Minibinder design against a VOC domain-containing protein

The site on this VOC domain-containing protein mixes hydrophobic, polar and charged side chains across several strands and their neighboring loops. A binder has to fit that surface while paying for the water it strips from polar groups. All structures and binding outcomes here are computed rather than measured, and they may be mistaken.

Target sequence: MSNPACLISAVTYRDPKAALAWLEAAFGFELVFLIEGEDASVAHAEMSHGASRVMIGGEWSPAHASPASIGGKTTQTIHIYIEGDVDAHCQTAAAAGAEIVEPPATQFYGARTYRCRDLEGHLWTVSADVETVSVEEMEKRSGLKITVAKG

Starting binder, 64 residues with two helices: GEEDMTEEEWTLRRLLPTLLGMQAEIKKYGAGNPANAKAIEKAIEELKIEIPELERRRRRRRRR

Backbone model:
Amino acid sequence: MSNPACLISAVTYRDPKAALAWLEAAFGFELVFLIEGEDASVAHAEMSHGASRVMIGGEWSPAHASPASIGGKTTQTIHIYIEGDVDAHCQTAAAAGAEIVEPPATQFYGARTYRCRDLEGHLWTVSADVETVSVEEMEKRSGLKITVAKG
Amino acid sequence: GEEDMTEEEWTLRRLLPTLLGMQAEIKKYGAGNPANAKAIEKAIEELKIEIPELERRRRRRRRR
């Protein structure tokens, strides 16, 4: 493995079993690892999207809550980059029951992007690059001051 | 790239500390589904066996 993941999100669901099925249908994520309790509940799971991973689990501690349990609030949005047709991806997600909160649009920075809520209110942004845009051009298009940190 | 460790070995080696951390928090706070706590414990025990075996297989391949 030439580029192991260095940062992996763990996403909390009230019903992680339903979430696994939904993420597969809506986003095409693939199950990598599943730990089930004797009652067929999901204790822990990991899914892949290309070379990337996401962990899926229930509300297994007081610190872990789904948006469905806290009035629809979340503290993060998860971004998915794809190498395909963002509009078609959005259609598939909507057919699976995603709430489309921002429909597909080409952004000033050259990505085509849509944003949705999943079945429990987690926010997801799905993007693909459709144009290479310089920082100078981004500033012209947006009117923003953009600072790029040295790598 | 660097091909010493398979994606499977890397995944399982990363998973073990994640499960240990979950187990410690479940024990500390007494939260969650008992069936899930038992499943996590079982998975930890299985990984403690499987990870050293994968490491031994990788080392044998490198000696060739």

Each design is made from, and compared with, the best one so far, called the incumbent. Edited residues always belong to the binder.

1. Met22 to Glu, Asn36 to Met and Ile40 to Tyr. Met22 lies against target His44 and Trp60, Asn36 hydrogen-bonds to target Ser41 and the Val42 backbone, and Ile40 meets target Ala43. The edits make predicted binding weaker. No reliable pose emerges, so lost packing and lost hydrogen bonds are both possible causes.

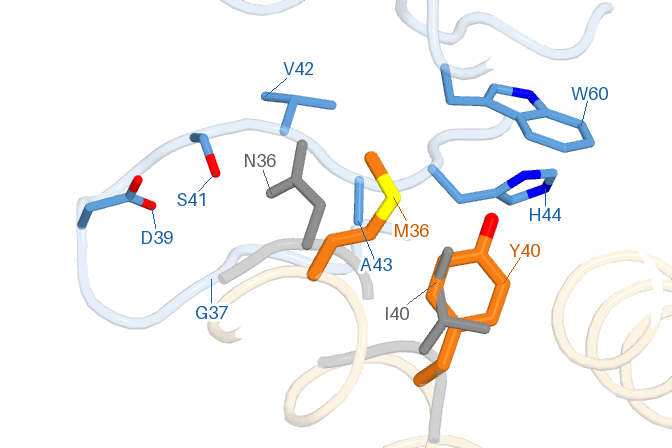
Asn36 to Met and Ile40 to Tyr near target Ser41 and Ala43, with old side chains gray, new ones orange and target residues blue. In every panel, a dashed line is a polar contact in that particular model; a bond that most other predictions lack is treated as absent in the text.

2. Ala31 to Val, Asn36 to Tyr and Lys38 to Tyr. Ala31 grazes the target's Trp60 loop, Asn36 bonds to target Ser41 and Val42, and Lys38 brushes target Glu38. The prediction: a worse binder. Its placement is uncertain, leaving no contacts to explain why.

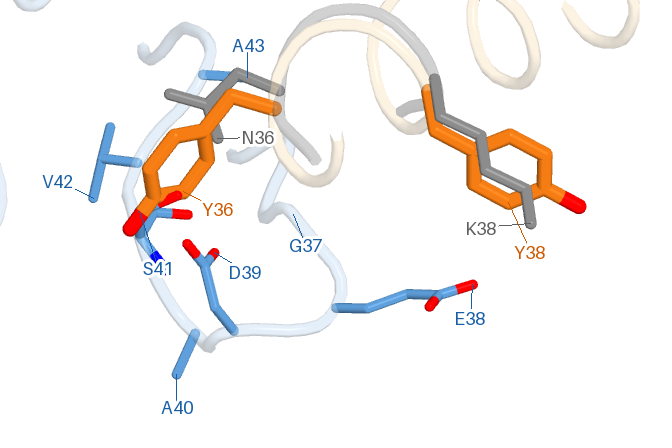
Asn36 to Tyr and Lys38 to Tyr, overlaid on the incumbent's pose near target Glu38 and Ser41.

3. Glu3 to Asp, Ile26 to Thr and Asn36 to Phe. Glu3 skims target Met1, Ile26 contacts target Trp60, and Asn36 bonds to target Ser41 and Val42. The edits roughly spare predicted affinity. Thr26 and Phe36 both touch target Trp60, and the new aromatic packing may offset lost hydrogen bonds. The incumbent stays.

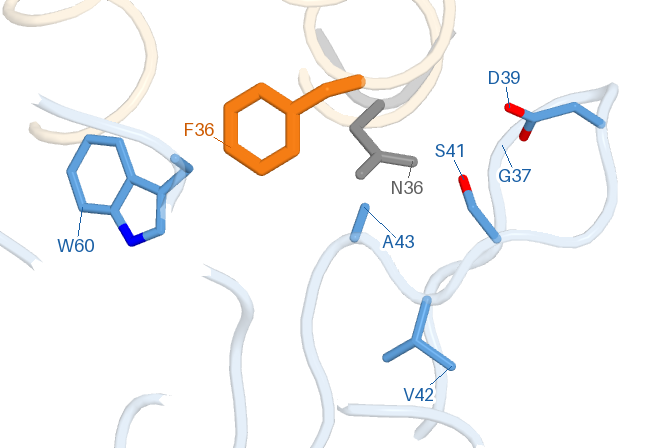
Asn36 to Phe near target Ser41, Ala43 and Trp60.

4. Arg14 to Val and Glu25 to Asp, both in the first helix. Arg14 touches target Ile8 and pairs with target Glu46, but sits near the positive target Arg53. Glu25 rests on target Trp60. Predicted affinity is flagged up, and both edits carry forward. Val14 packs against target Ile8 and Met55, Asp25 hydrogen-bonds to Trp60, and binder Trp10 bonds to Glu46. Relieved repulsion and the new bonds may both help.

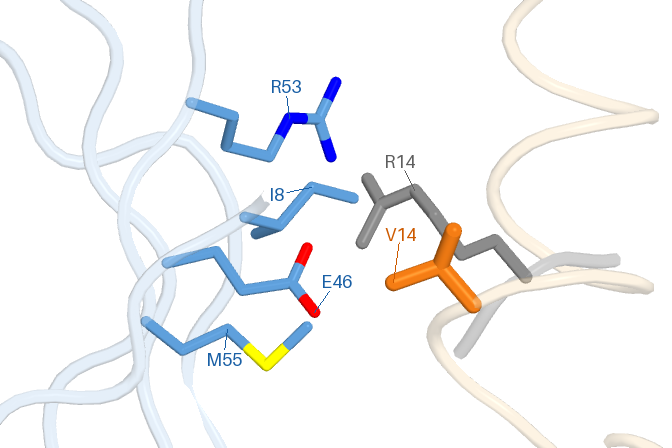
Arg14 to Val among target Ile8, Glu46, Arg53 and Met55.

5. Asp25 to Pro, Asn36 to His and Ala39 to Leu. Asp25 and Asn36 bond to target Trp60 and Ser41, respectively, while Ala39 lightly touches the target around Gly37. With these edits, predicted affinity falls sharply. There is no dependable pose, though proline may disrupt the first helix.

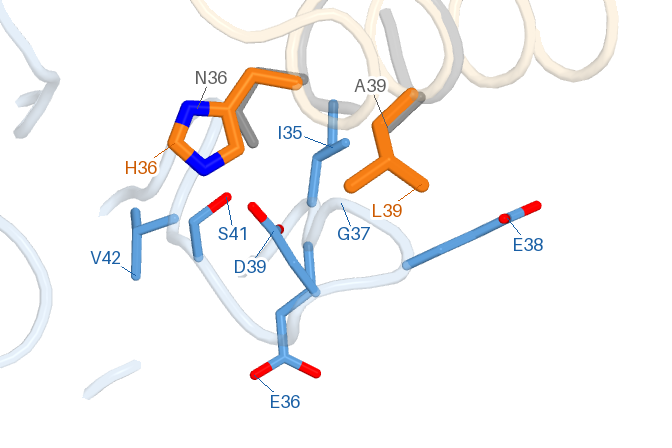
Asn36 to His and Ala39 to Leu, overlaid on the incumbent's pose near target Ile35 and Ser41.

6. Glu2 to Asn, Asn33 to Val and Ile40 to Leu. Glu2 has no lasting partner, loop residue Asn33 bonds to target Asp39 and Ser41, and Ile40 contacts target Ile35 and Ala43. The edits make modelled binding weaker. Valine's side chain cannot hydrogen-bond and Leu40 loses Ile35, either of which could contribute.

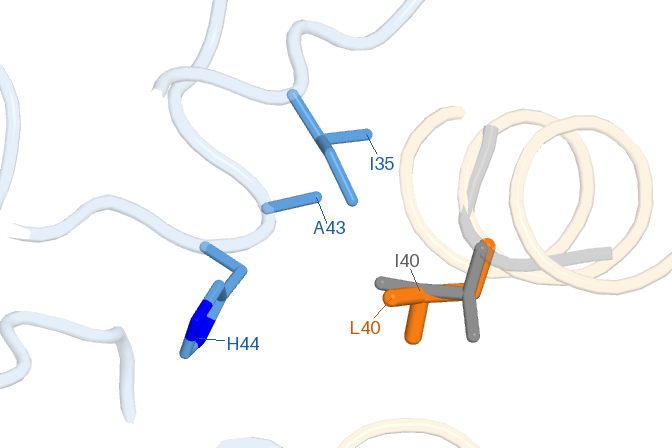
Ile40 to Leu near target Ile35, Ala43 and His44.

7. Met5 to Ile and Ala35 to Ser. Met5 grazes target Asn3, and Ala35 sits against target Gly37 and Asp39. The prediction: essentially no change in binding, so neither edit is kept. Ile5 makes no stable contact, and the small Ser35 retains alanine's partners.

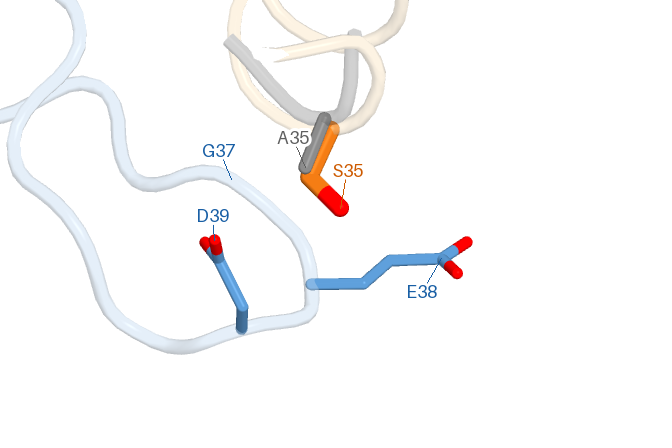
Ala35 to Ser beside target Gly37, Glu38 and Asp39.

8. Glu2 to Phe, Leu15 to Tyr and Ala43 to Leu. Glu2 lacks a regular partner, Leu15 rests on target Phe33, and binder Ala43 just reaches target Ile35. The edits severely compromise predicted affinity. No pose is trustworthy, so crowding by the larger side chains is only a guess.

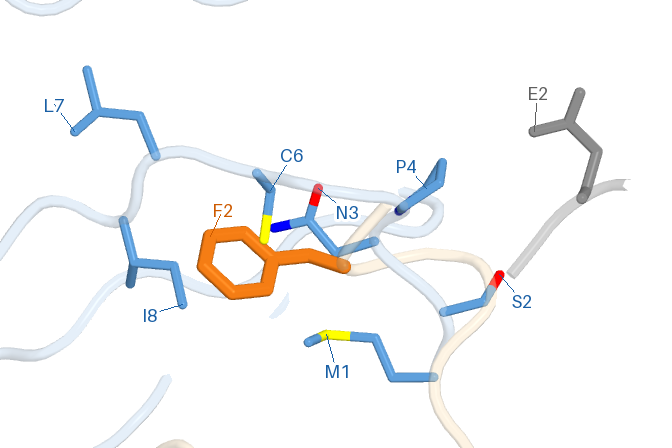
Glu2 to Phe, overlaid on the incumbent's pose near target Met1 and Pro4.

9. Glu7 to Asp, Met22 to Leu and Lys38 to Leu. Glu7 and Lys38 form salt bridges with target Arg53 and Glu38, respectively, and Met22 touches target Trp60. Predicted affinity is flagged down. Leu22 contacts target His44 and Trp60, but both bridges and binder Asp25's hydrogen bond disappear, probably outweighing that packing.

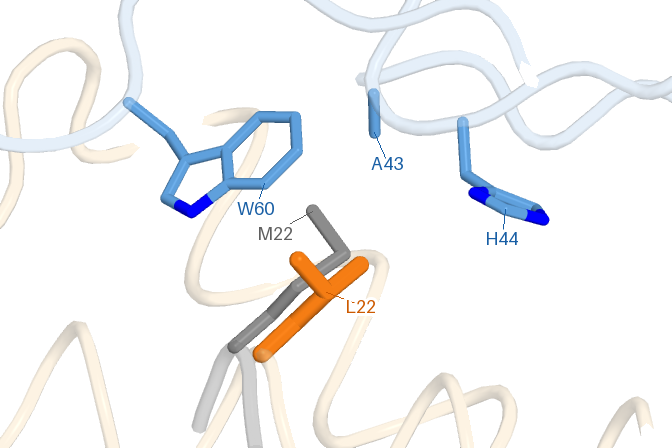
Met22 to Leu near target His44 and Trp60.

10. Asp4 to Trp, Val14 to Asn and Ile40 to Met. On the target, Asp4 touches Ser2, Val14 meets Ile8 and Met55, and Ile40 meets Ile35 and Ala43. With these edits, expected affinity falls steeply. The binder has no convincing placement, but polar asparagine may suit valine's hydrophobic neighbors poorly.

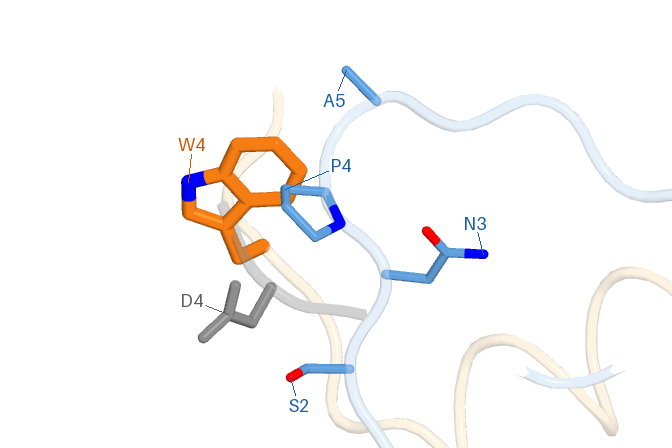
Asp4 to Trp, overlaid on the incumbent's pose near target Ser2 and Asn3.

11. Glu7 to Leu and Tyr29 to Phe. Glu7 pairs with target Arg53, and Tyr29 lies on target Ser61 and Pro62. The edits make predicted binding weaker. Leu7 has no lasting contact, and Phe29 shifts to target Ala63. The missing salt bridge is again a plausible cause.

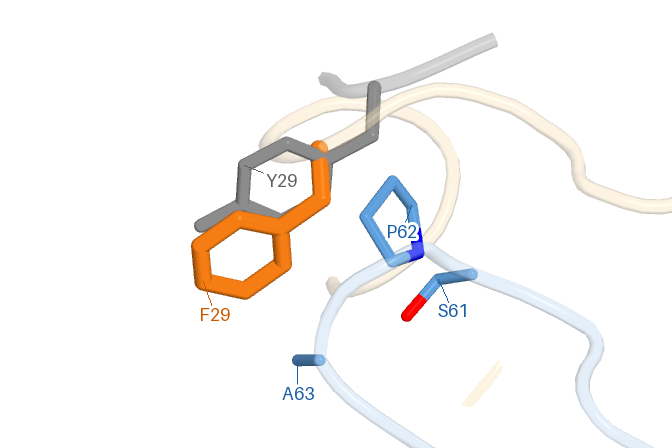
Tyr29 to Phe beside target Ser61, Pro62 and Ala63.

12. Leu15 to Asn, Gly32 to Lys and Asn36 to Asp. Leu15 contacts target Phe33, Gly32 has no stable partner, and Asn36 bonds to target Ser41 and Val42. The prediction: a far better binder, which becomes the incumbent. Asn15 keeps Phe33 and adds hydrogen bonds to target His44 and Glu46. Lys32 bonds to the target's Glu59 backbone, and Asp36 holds Ser41 despite the nearby negative target Asp39. Satisfying more polar groups probably helps, though no single edit can be credited.

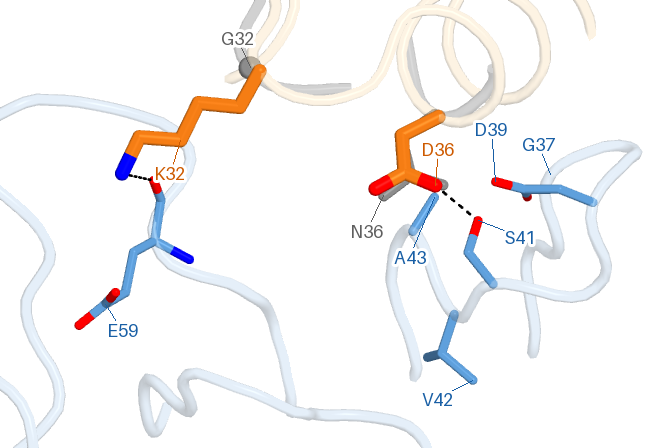
Asn36 to Asp and Gly32 to Lys near target Asp39, Ser41 and Glu59.

13. Leu12 to Ile, Tyr29 to Ser and Ala35 to Asp. On the target, Leu12 touches Phe33, Tyr29 covers Ser61 and Pro62, and Ala35 meets Gly37. The edits badly compromise computed affinity. Ile12 loses Phe33, Ser29 keeps only Pro62, and Asp35 sits beside target Glu38, suggesting reduced packing plus charge repulsion.

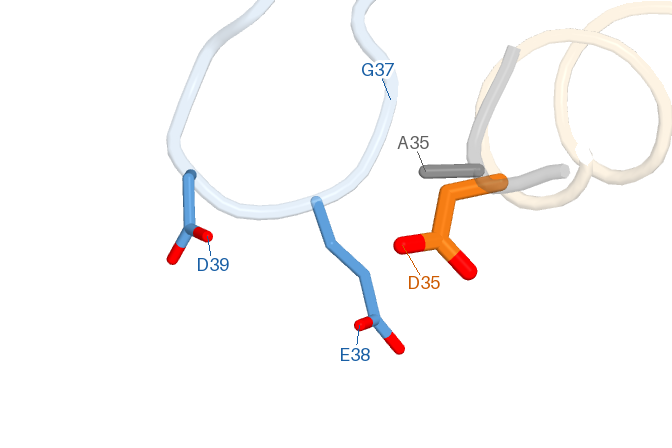
Ala35 to Asp beside target Gly37, Glu38 and Asp39.

14. Ala35 to Met and Asp36 to Glu, both in the second helix. Ala35 meets target Gly37, and Asp36 bonds to target Ser41 near target Asp39. Predicted affinity is flagged flat, and the incumbent stays. Met35 lies against target Glu38 and Asp39 while Glu36 preserves the hydrogen bond, apparently an even exchange.

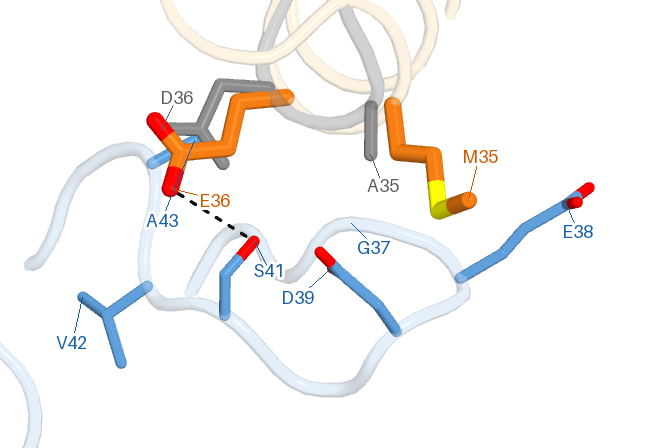
Asp36 to Glu and Ala35 to Met near target Glu38, Asp39 and Ser41.

15. Val14 to Pro, Asn15 to Leu and Tyr29 to Glu. On the target, Val14 touches Ile8, Asn15 bonds to His44 and Glu46, and Tyr29 covers Ser61 and Pro62. With these edits, predicted affinity falls a long way. Pro14 loses contact, Leu15 keeps only target Phe33, and Glu29 only Pro62. Helix strain and the missing hydrogen bonds are likely contributors.

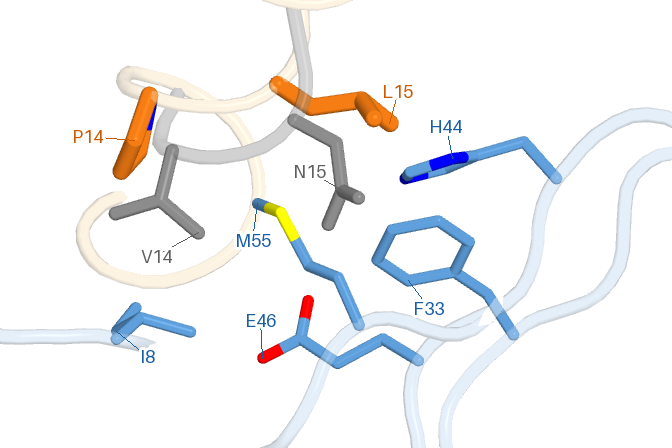
Asn15 to Leu and Val14 to Pro near target Ile8, Phe33, His44 and Glu46.

16. Leu12 to Ile and Asp36 to Glu. Leu12 rests on target Phe33, and Asp36 bonds to target Ser41. The edits make modelled binding weaker. Glu36 keeps its bond, but Ile12 loses Phe33. Since design 14 tolerates Glu36, isoleucine's different branching is the likelier cause.

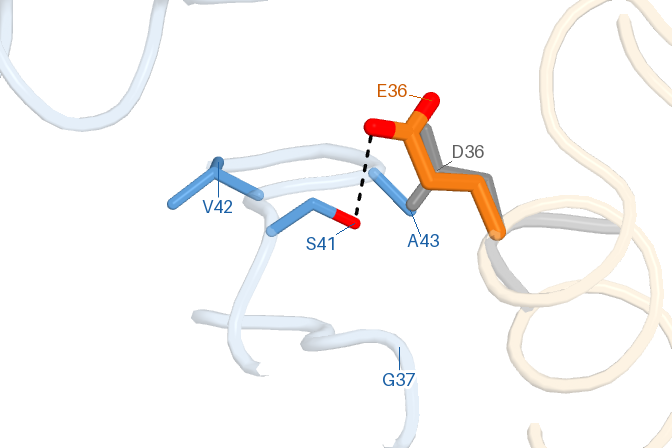
Asp36 to Glu near target Ser41 and Ala43.

17. Glu7 to Lys, Ile40 to Asn and Leu47 to Met. Glu7 pairs with target Arg53, Ile40 meets target Ala43, and Leu47 touches target Phe33. The prediction: a much worse binder. Met47 keeps Phe33, but Lys7 puts a positive charge beside Arg53 and Asn40 only grazes target Ile35. Repulsion and lost packing probably combine.

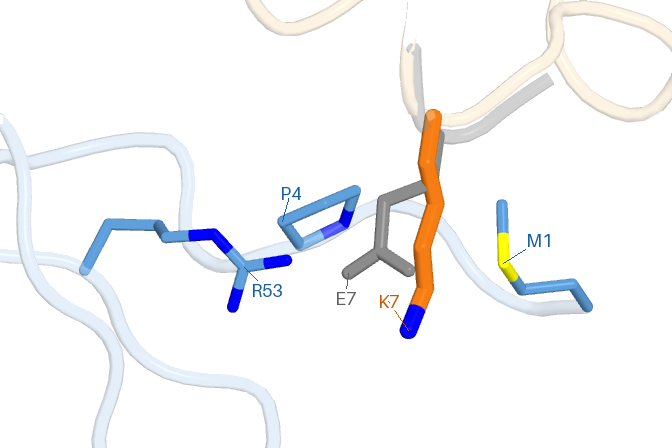
Glu7 to Lys near target Met1, Pro4 and Arg53.

18. Met5 to Ile, Thr18 to Tyr and Glu53 to Lys. Thr18 contacts target His44 and Met55, while the other two have no lasting partners. The edits boost predicted affinity and are kept. Tyr18 retains both contacts and also reaches target Ala10 and Trp60. Ile5 and Lys53 make no stable contacts, so the ring's broader packing is a plausible explanation, though it is not tested alone.

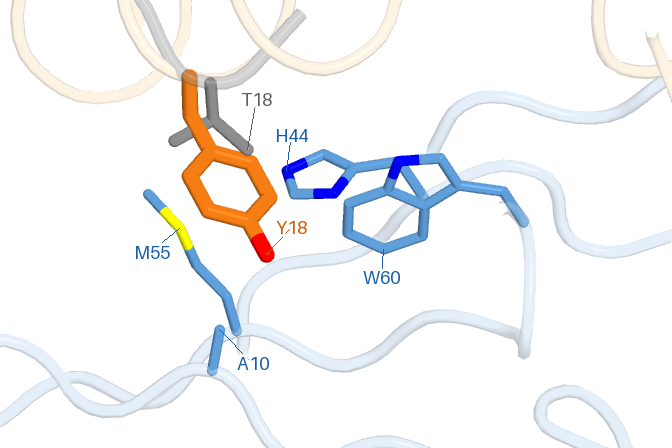
Thr18 to Tyr among target Ala10, His44, Met55 and Trp60.

Design 18 is the best overall and combines the edits of designs 4, 12 and 18. Its interface is modelled with confidence, and it is predicted to bind far better than the start.

Final sequence: GEEDITEEEWTLRVNLPYLLGMQADIKKYGAKNPADAKAIEKAIEELKIEIPKLERRRRRRRRR

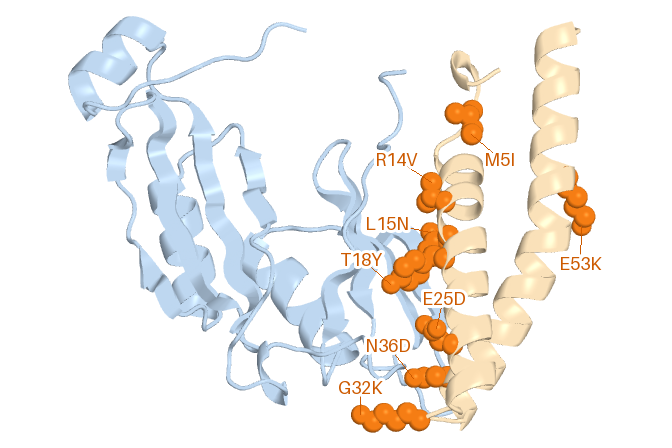
The final complex, with the target pale blue, the binder pale orange and side chains that differ from the start as orange spheres.

The predictions favor a first helix that combines packing with well-placed polar groups. Binder Leu12, Val14 and Tyr18 supply aliphatic and aromatic cover for target Phe33, Ile8, Met55 and Trp60. Binder Glu7 offers a long acidic side chain to target Arg53, Asn15 an amide to target His44 and Glu46, and Asp25 a short acid to target Trp60. Binder Tyr29 covers target Ser61 and Pro62.

On the second helix, the predictions favor hydrophobic Ile40 against target Ile35 and Ala43, and Lys38 opposite target Glu38. Binder position 35 accepts several uncharged residues. Position 36 suits a hydrogen-bond partner for target Ser41, although phenylalanine is tolerated in one combination.

The predictions disfavor proline in the first helix, isoleucine at binder position 12, an acid at binder position 35, and shortening, neutralizing or reversing the charged side chain of binder Glu7. Every design changes several residues at once, so these preferences remain inferences.